# Fitting a minibinder to a PIN domain

The target is a PIN domain-containing protein from Methanosarcinales. The site is a mostly helical surface with hydrophobic patches, several acidic side chains and a strand along one edge.

The target sequence: MNIYIDSSAYVKEYHDETGSDQVQLIFENAKKGFDVILISLWTISETINAIDKHFMRREFNEEEYNTVLGAIFSDLLDMVESNNLKIVDIDTNLVKMSWEYISSEHLSAADSLHLVTAIRSNADIFYAADKRLIRAAISKNVKAIDVEEV

The starting design, a 92-residue minibinder: MAFGEFNYDPDEQRRTLAELLFWALKRLAKSDPEAAAVYQRALALSGDGDLDDDDFLDPALRRLLAEFFRERYPGSGQARIDRRVRLFPSVR

Predicted complex (target, then binder):
């Protein structure tokens, strides 16, 4: 299956919090070749930003910052080269498509971008850890699962 | 490779990944002598120390970047749980 993962769920593979066990299972199934994970190119920026915020809050020192980035990107390298994960590029038409979802579902620009990326990529399942985003996806007939719900 | 199925280009994936790893390597080089040495080797492959889009498709550069990251941060299968427990103790 093609499995789209929103940034709110993606970071849970690398951060131990509610929903991390479900995200770990998703990644394990992809690494076994059962599924292909899709993320947006924007997910990479959001992940770097999340790590940087922890550094600015003094929750990481610089060594921890760099180690976390290296671990995430090494994992990303392995999964992309094995065809277990694909990074979906952002183009002008995708951005324009997101405008309607902002106004109709009252999503943030980032959330609407993830949703339209999943739709245009023909994702079979949309994973997130954001109730409002999940409800918006369901309202648009996208199969969506909140990784924080057991 | 039109827009018939899925907006995916394998060469774009390879370029994007190489650019990401090079960016991360440059950051590591500021405080890690081994990363700094690899960074200088990466620049030398361009001939000029200024990499362009075509350089990130060069197999030699991509191999150099991949080998560094895989050696420094080896496979995530068995070690993933240990990394996961300690990488992000809290996120808001």
């Amino acid at each position: 299956m093609n499995i789209y993962i929103d940034s709110s769920a993606y970071v849970k593979e690398y951060h131990d919090e509610t929903g991390s066990d479900q995200v770990q299972l998703i990644f394990e199934n992809a690494k076994k070749g059962f599924d292909v994970i899709l993320i947006s190119l924007w997910t990479i920026s959001e992940t770097i930003n999340a790590i940087d915020k922890h550094f600015m809050r003094r929750e990481f020192n610089e060594e921890e910052y760099n180690t976390v980035l290296g671990a995430i990107f090494s994992d990303l390298l392995d999964m992309v080269e094995s065809n277990n994960l694909k990074i979906v590029d952002i183009d002008t038409n995708l951005v324009k498509m997101s405008w309607e979802y902002i106004s109709s579902e009252h999503l943030s620009a980032a959330d609407s971008l993830h949703l339209v990326t999943a739709i245009r990529s023909n994702a079979d399942i949309f994973y997130a850890a954001d109730k409002r985003l999940i409800r918006a996806a369901i309202s648009k007939n996208v199969k969506a699962i909140d990784v924080e719900e057991v | 490779m039109a827009f018939g199925e899925f907006n995916y280009d394998p060469d774009e994936q390879r370029r994007t990944l190489a650019e990401l790893l090079f960016w991360a390597l440059k950051r590591l080089a500021k405080s890690d002598p081994e990363a700094a040495a690899v960074y200088q080797r990466a620049l030398a492959l361009s001939g000029d120390g200024d990499l362009d889009d075509d350089d990130f498709l060069d197999p030699a550069l991509r191999r150099l970047l991949a080998e560094f990251f895989r050696e420094r941060y080896p496979g995530s299968g068995q070690a993933r749980i240990d990394r996961r427990v300690r990488l992000f103790p809290s996120v808001r």

All structures and outcomes here are computed, and none has been confirmed by experiment. Each step makes replacements in the binder and is compared with the parent sequence, the best design so far.

## The two contact helices and their neighboring loops

Is it true that F6H+L17K+R70A+F88Y costs predicted binding? Binder F6 rests on target L38, V88 and S121, and L17 on target L77 and V80. R70 touches target L77 and forms salt bridges with D78 and E81, while F88 meets target H15.

True, and the predicted loss is large. The model finds no convincing way to dock this variant. Putting a charge on a hydrophobic patch and removing salt bridges are both plausible causes, but they cannot be separated here.

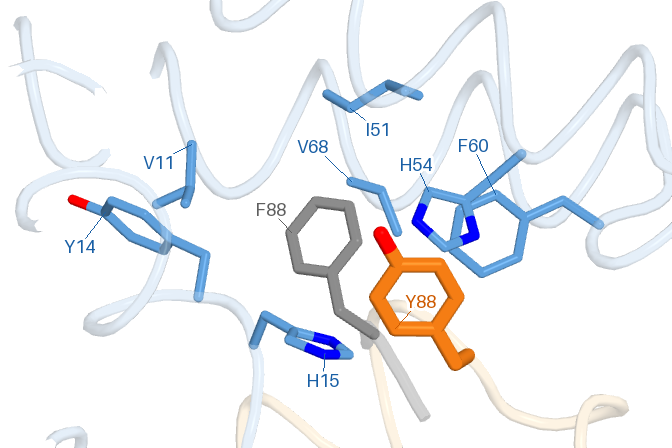
F88Y near target Y14, H15 and F60, with the variant laid onto the parent's pose and the old side chain gray, the new one orange and target residues blue. Each close-up shows one of several predicted models, with close polar atoms joined by dashes; a bond that most other predictions lack is treated as absent in the text.

Does A24Y+F69Y+L87G+P89N hurt or help? Binder A24, F69 and L87 touch target F73, G70 and V68 respectively, and P89 has no stable partner.

Neither, by prediction, so the parent stays. In a shifted pose, Y24 hydrogen bonds to target N66 and lies against L69, G70 and F73. Y69 also reaches target F73, while G87 and N89 hold nothing. Gains and losses may cancel.

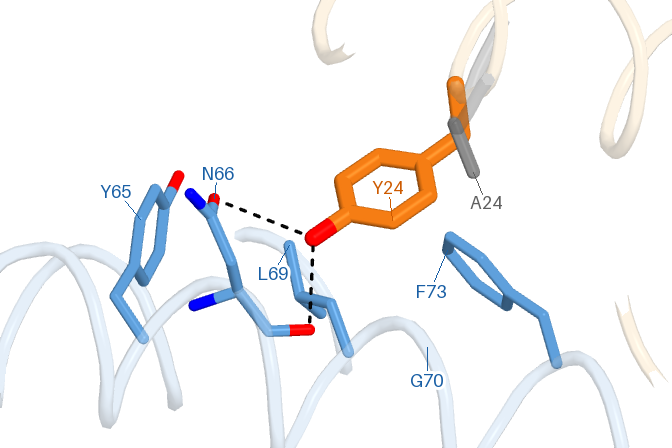
A24Y beside target N66, L69, G70 and F73.

Is G75A+R84K favorable or unfavorable? Binder G75 makes no lasting contact, whereas R84 leans on target E13 and Y14 and hydrogen bonds to Q24.

It looks neutral in the model and is not kept. A75 touches target D75, K84 lets go, and binder L21 loses target F73. The arginine's contacts seem dispensable in this setting.

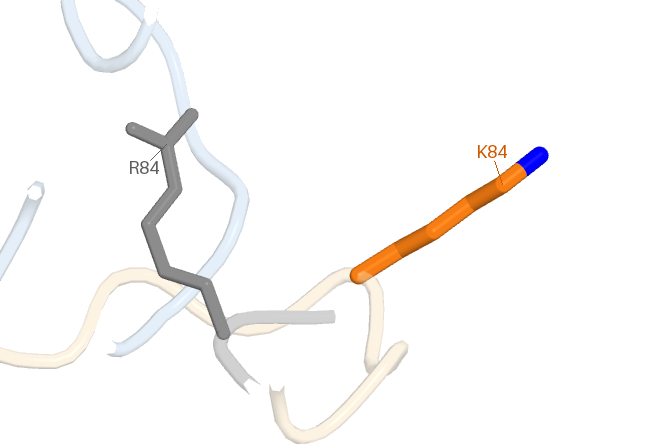
R84K, with the old binder laid onto the new pose and no target residue near enough to draw.

Could A66V+F69W be a favorable change? On helix 4, binder A66 sits against target L77 and F69 against target G70.

No, predicted binding weakens. W69 still covers target G70, but the pose moves and V66 loses its contact. Binder R70 also leaves target L77, and Y73 loses its backbone hydrogen bond to target S74. Extra bulk at either position may push this closely fitted helix out of place.

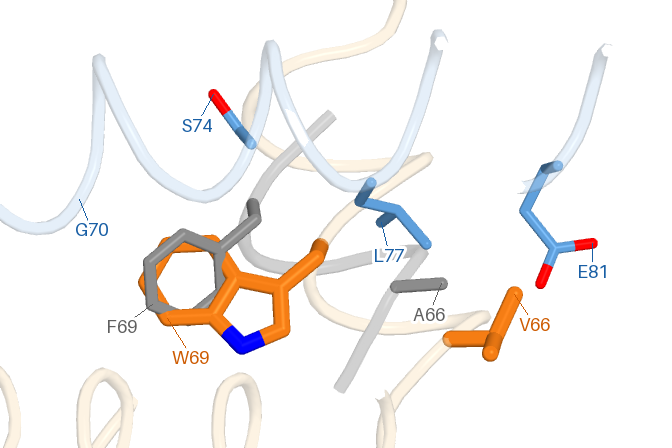
F69W and A66V near target G70, S74 and L77.

Does binding survive F6D+N7I intact? Binder F6 covers target L38, V88 and S121, while N7 only grazes the area around target V88.

Yes, it is predicted to hold, with no gain to carry forward. D6 disengages and I7 settles on target V88. As the pose shifts, binder S76 picks up target E13 and Y14. The phenylalanine appears replaceable.

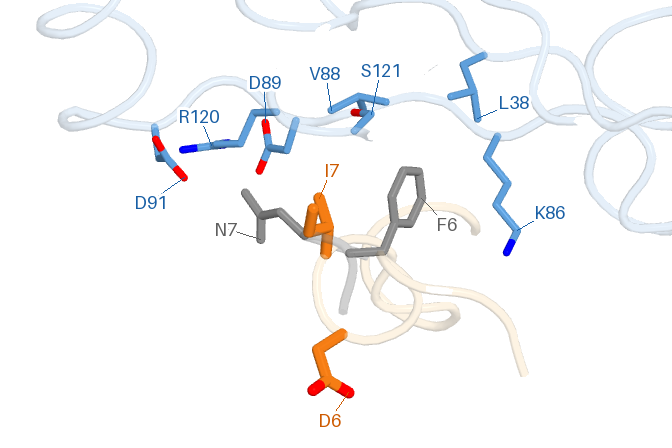
N7I and F6D near target L38, V88 and S121.

Gain, loss or no change from R80W+F88A? Binder R80 forms salt bridges with target E13 and D75 but sits near the like-charged K31. F88 touches target H15 and hydrogen bonds to it through the backbone.

No real change is predicted, and the parent stands. The binder repositions, with W80 on target T67 and A71 and A88 free. New packing and relief from repulsion may offset the lost contacts.

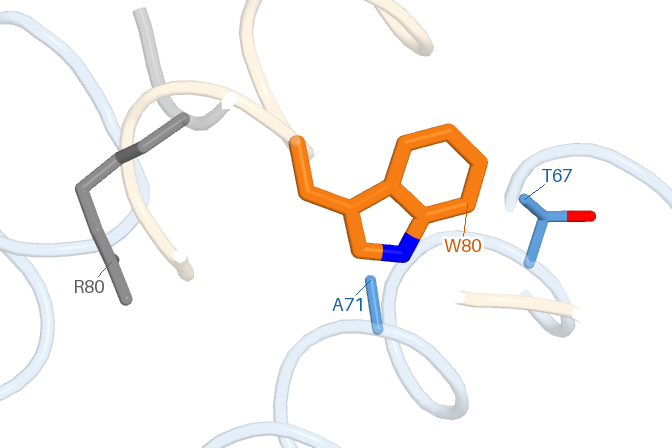
R80W beside target T67 and A71, with the old binder laid onto the new pose.

## The patch around target L77

Is it true that L17Y+R84K costs predicted binding? Binder L17 lies on target L77 and V80, and R84 contacts target E13, Y14 and Q24.

True, it does. Y17 keeps both partners and even hydrogen bonds to target E81, while K84 again detaches. Since R84K was tolerated alongside G75A, the tyrosine is the likelier cause. Its contacts do not explain the loss, though a bulky ring may fit less well than an aliphatic side chain.

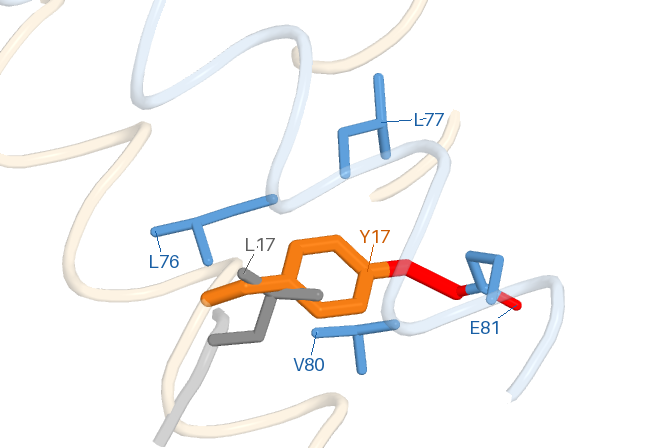
L17Y among target L76, L77, V80 and E81.

Does L17A+L21Q hurt or help? These binder leucines share target L77, with L17 also reaching target V80 and L21 target F73.

It hurts predicted binding badly, leaving no reliable docked structure. Shrinking one leucine and making the other polar probably strips away hydrophobic packing at the heart of the interface, although neither replacement is tested alone.

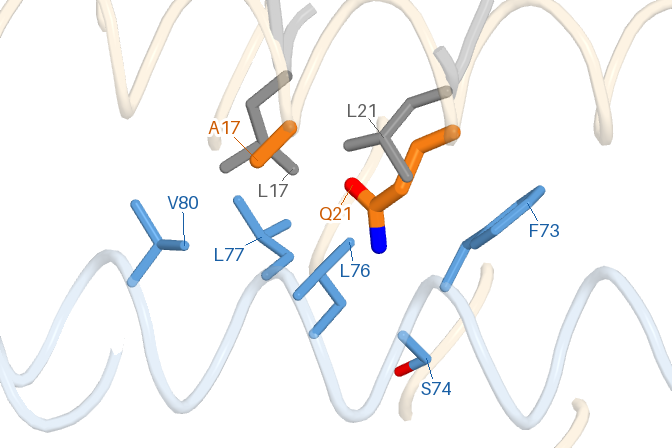
L17A and L21Q near target F73, L77 and V80.

## The binder's tail and the edges of the site

Is S76V+F88L favorable or unfavorable? Binder S76 hydrogen bonds to target D75, and F88 rests on target H15.

Neither, in the model, so it is set aside. With the pose altered, V76 meets target A71 and D75, and L88 only brushes target I51 and H54. Binder Q13 and L21 lose packing on target I87 and F73 respectively, with little apparent cost overall.

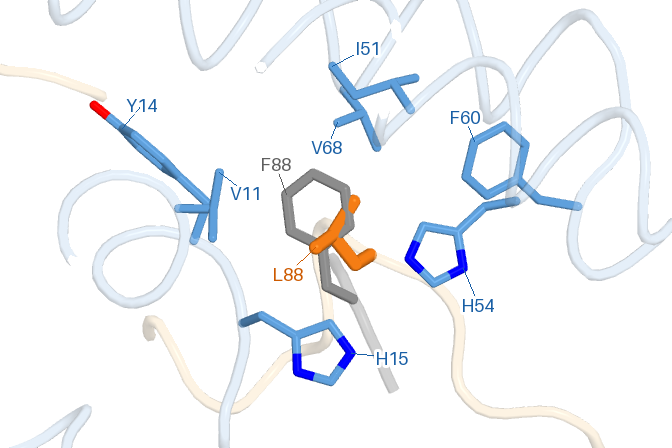
F88L near target H15, I51 and H54.

Might Y8S+T16I+F88V+S90Y be favorable? Binder Y8 lies on target K86, T16 skims target L41, F88 meets target H15, and S90 has no regular partner.

The prediction is neutral, and the parent remains. S8 and V88 make only faint contact, but I16 finds target I87, and Y90 touches target N49 and K53 and hydrogen bonds to R57. The pose shifts, and binder I81 and R83 also engage. The tail seems to have several comparable resting places.

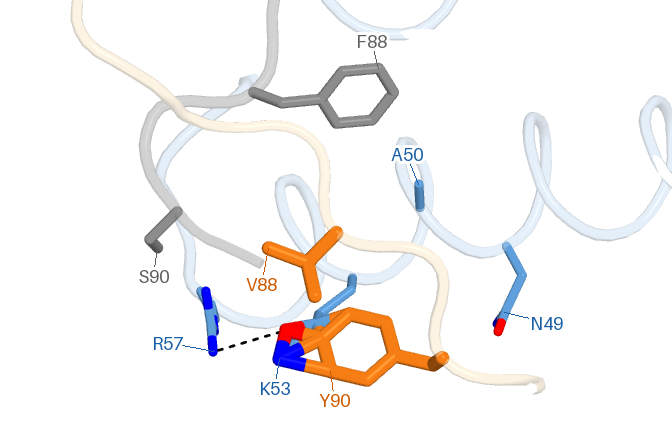
F88V and S90Y near target N49, A50, K53 and R57, with the old binder laid onto the new pose.

Does binding survive R80M+F88M intact? At stake are binder R80's salt bridges to target E13 and D75, and F88's hold on target H15.

Yes, it is computed to stay about level, so nothing is adopted. M80 lies on target A71, and M88 on target E59 and F60. Flexible methionines apparently find enough nonpolar surface to compensate.

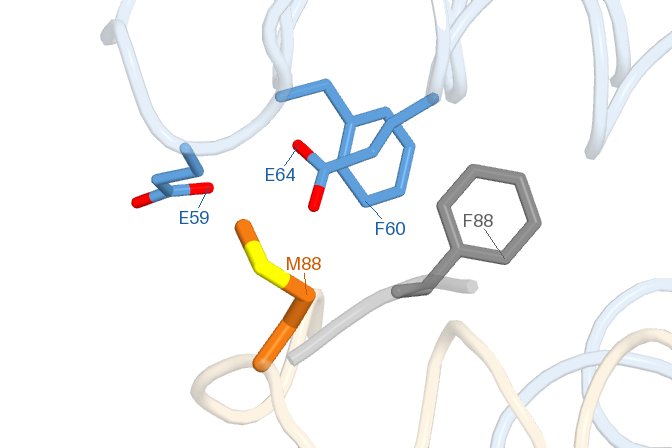
F88M beside target E59 and F60.

Gain, loss or no change from L28T+V91P? Binder L28 presses on target N66, and V91 has no consistent contact.

A predicted gain, and this becomes the parent sequence. T28 and P91 only graze target N66 and H15 respectively. The pose shifts, binder R27 gains a salt bridge to target E62, and Q13 loses its packing on target I87. A smaller residue at 28 may let helix 1 seat better, or proline may steady the tail, but neither is isolated.

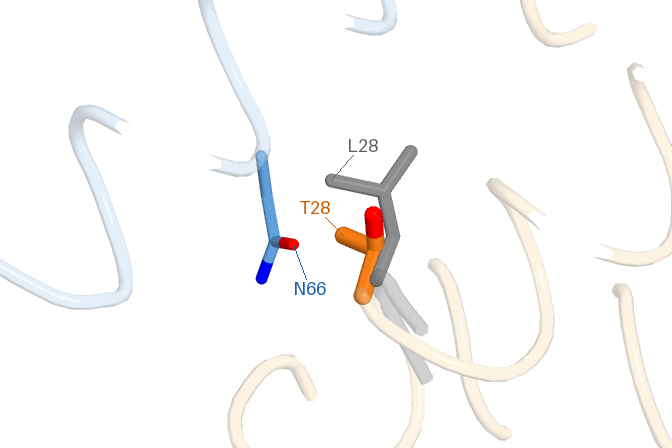
L28T beside target N66.

## Contacts along the target's helices

Is it true that F6N+R62Y+Y73F+R86S costs predicted binding? In the new parent, binder F6 touches target R120, and R62 and R86 lack stable partners. Y73 lies across target T67, G70 and A71, with a backbone hydrogen bond to S74.

False: predicted binding improves, and all four replacements enter the parent. N6 is free, but Y62 packs against and hydrogen bonds to target E81, and S86 touches target D16 and bonds to its backbone. Binder F73 covers target N66, T67 and G70 and keeps the bond to S74, while Q13 regains target I87. Trading two idle arginines for engaged polar groups may help, though the credit belongs to the set.

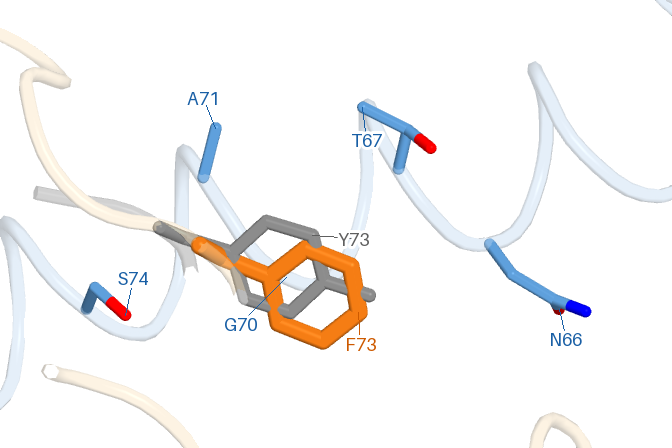
Binder Y73F against target N66, T67, G70 and S74.

Does L17I+A79L hurt or help? Binder L17 now touches target L76, L77 and V80, while A79 has no lasting contact.

Neither is predicted, and the parent is unchanged. I17 keeps all three partners, L79 finds none, and binder Y62 adds target L77. Isoleucine probably suits the patch because it matches leucine in size and hydrophobicity.

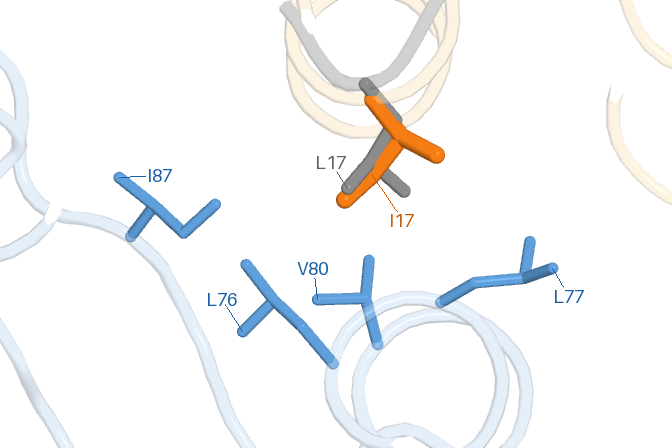
L17I against target L76, L77 and V80.

Is V38A+L87V favorable or unfavorable? Binder V38 is not engaged. L87 touches target Y14, V68, A71 and I72 and shares a backbone hydrogen bond with Y14.

It looks neutral in the prediction and is not kept. A38 stays unengaged, and V87 gives up only target A71. Elsewhere, binder S31 bonds to target N66 and P89 leaves target E59. A shorter aliphatic side chain seems sufficient at 87.

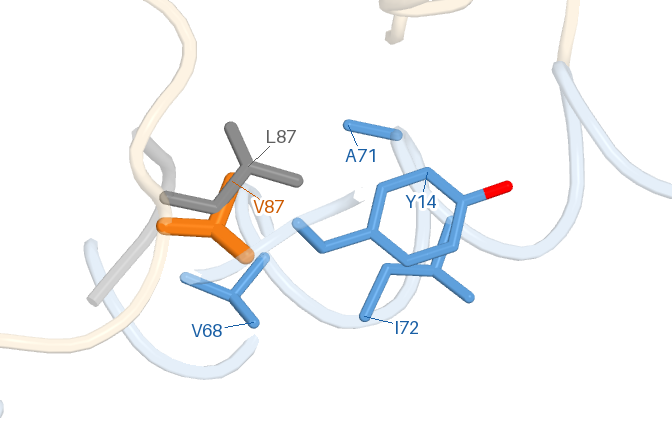
L87V among target Y14, V68 and I72.

## What this target wants

The best design carries F6N+L28T+R62Y+Y73F+R86S+V91P. It is predicted to bind far better than the start, with a confidently modelled interface.

Its sequence: MAFGENNYDPDEQRRTLAELLFWALKRTAKSDPEAAAVYQRALALSGDGDLDDDDFLDPALYRLLAEFFRERFPGSGQARIDRRVSLFPSPR

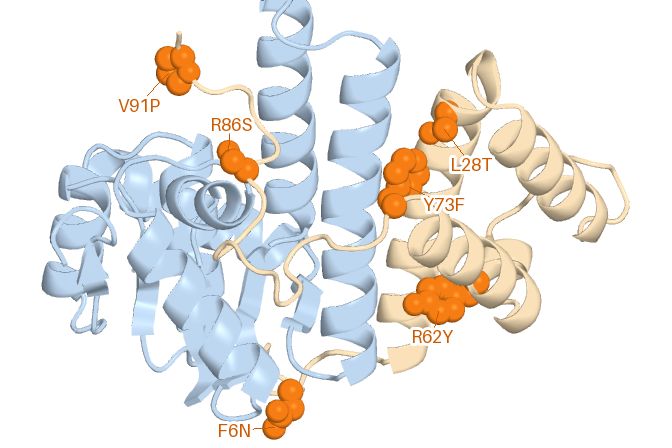
The final complex, with the target pale blue, the binder pale orange and side chains that differ from the start as orange spheres.

The predictions favor a hydrophobic face on helix 1. Binder L17, L20, L21, W23 and A24 cover target I44, I48, L69, F73, L76, L77 and V80, although L20 and W23 were never varied. Position 17 does best with leucine or isoleucine. Helix 4 adds a small A66 against target L77, with phenylalanines at 69 and 73 over target G70.

Around this core, the favored design meets acidic residues with charged or hydrogen-bonding partners: binder R27 with target E62, R70 with target D78 and E81, Y62 with target E81, and S86 with target D16. Binder L87 and F88 add hydrophobic contacts near target Y14, though the tail tolerates many replacements, as does position 6.

The combinations to avoid, by prediction, are those that put a charged, tiny or aromatic residue at 17, make 21 polar while shrinking 17, or enlarge 66 and 69 together. Every step changed several residues, so these preferences remain inferences.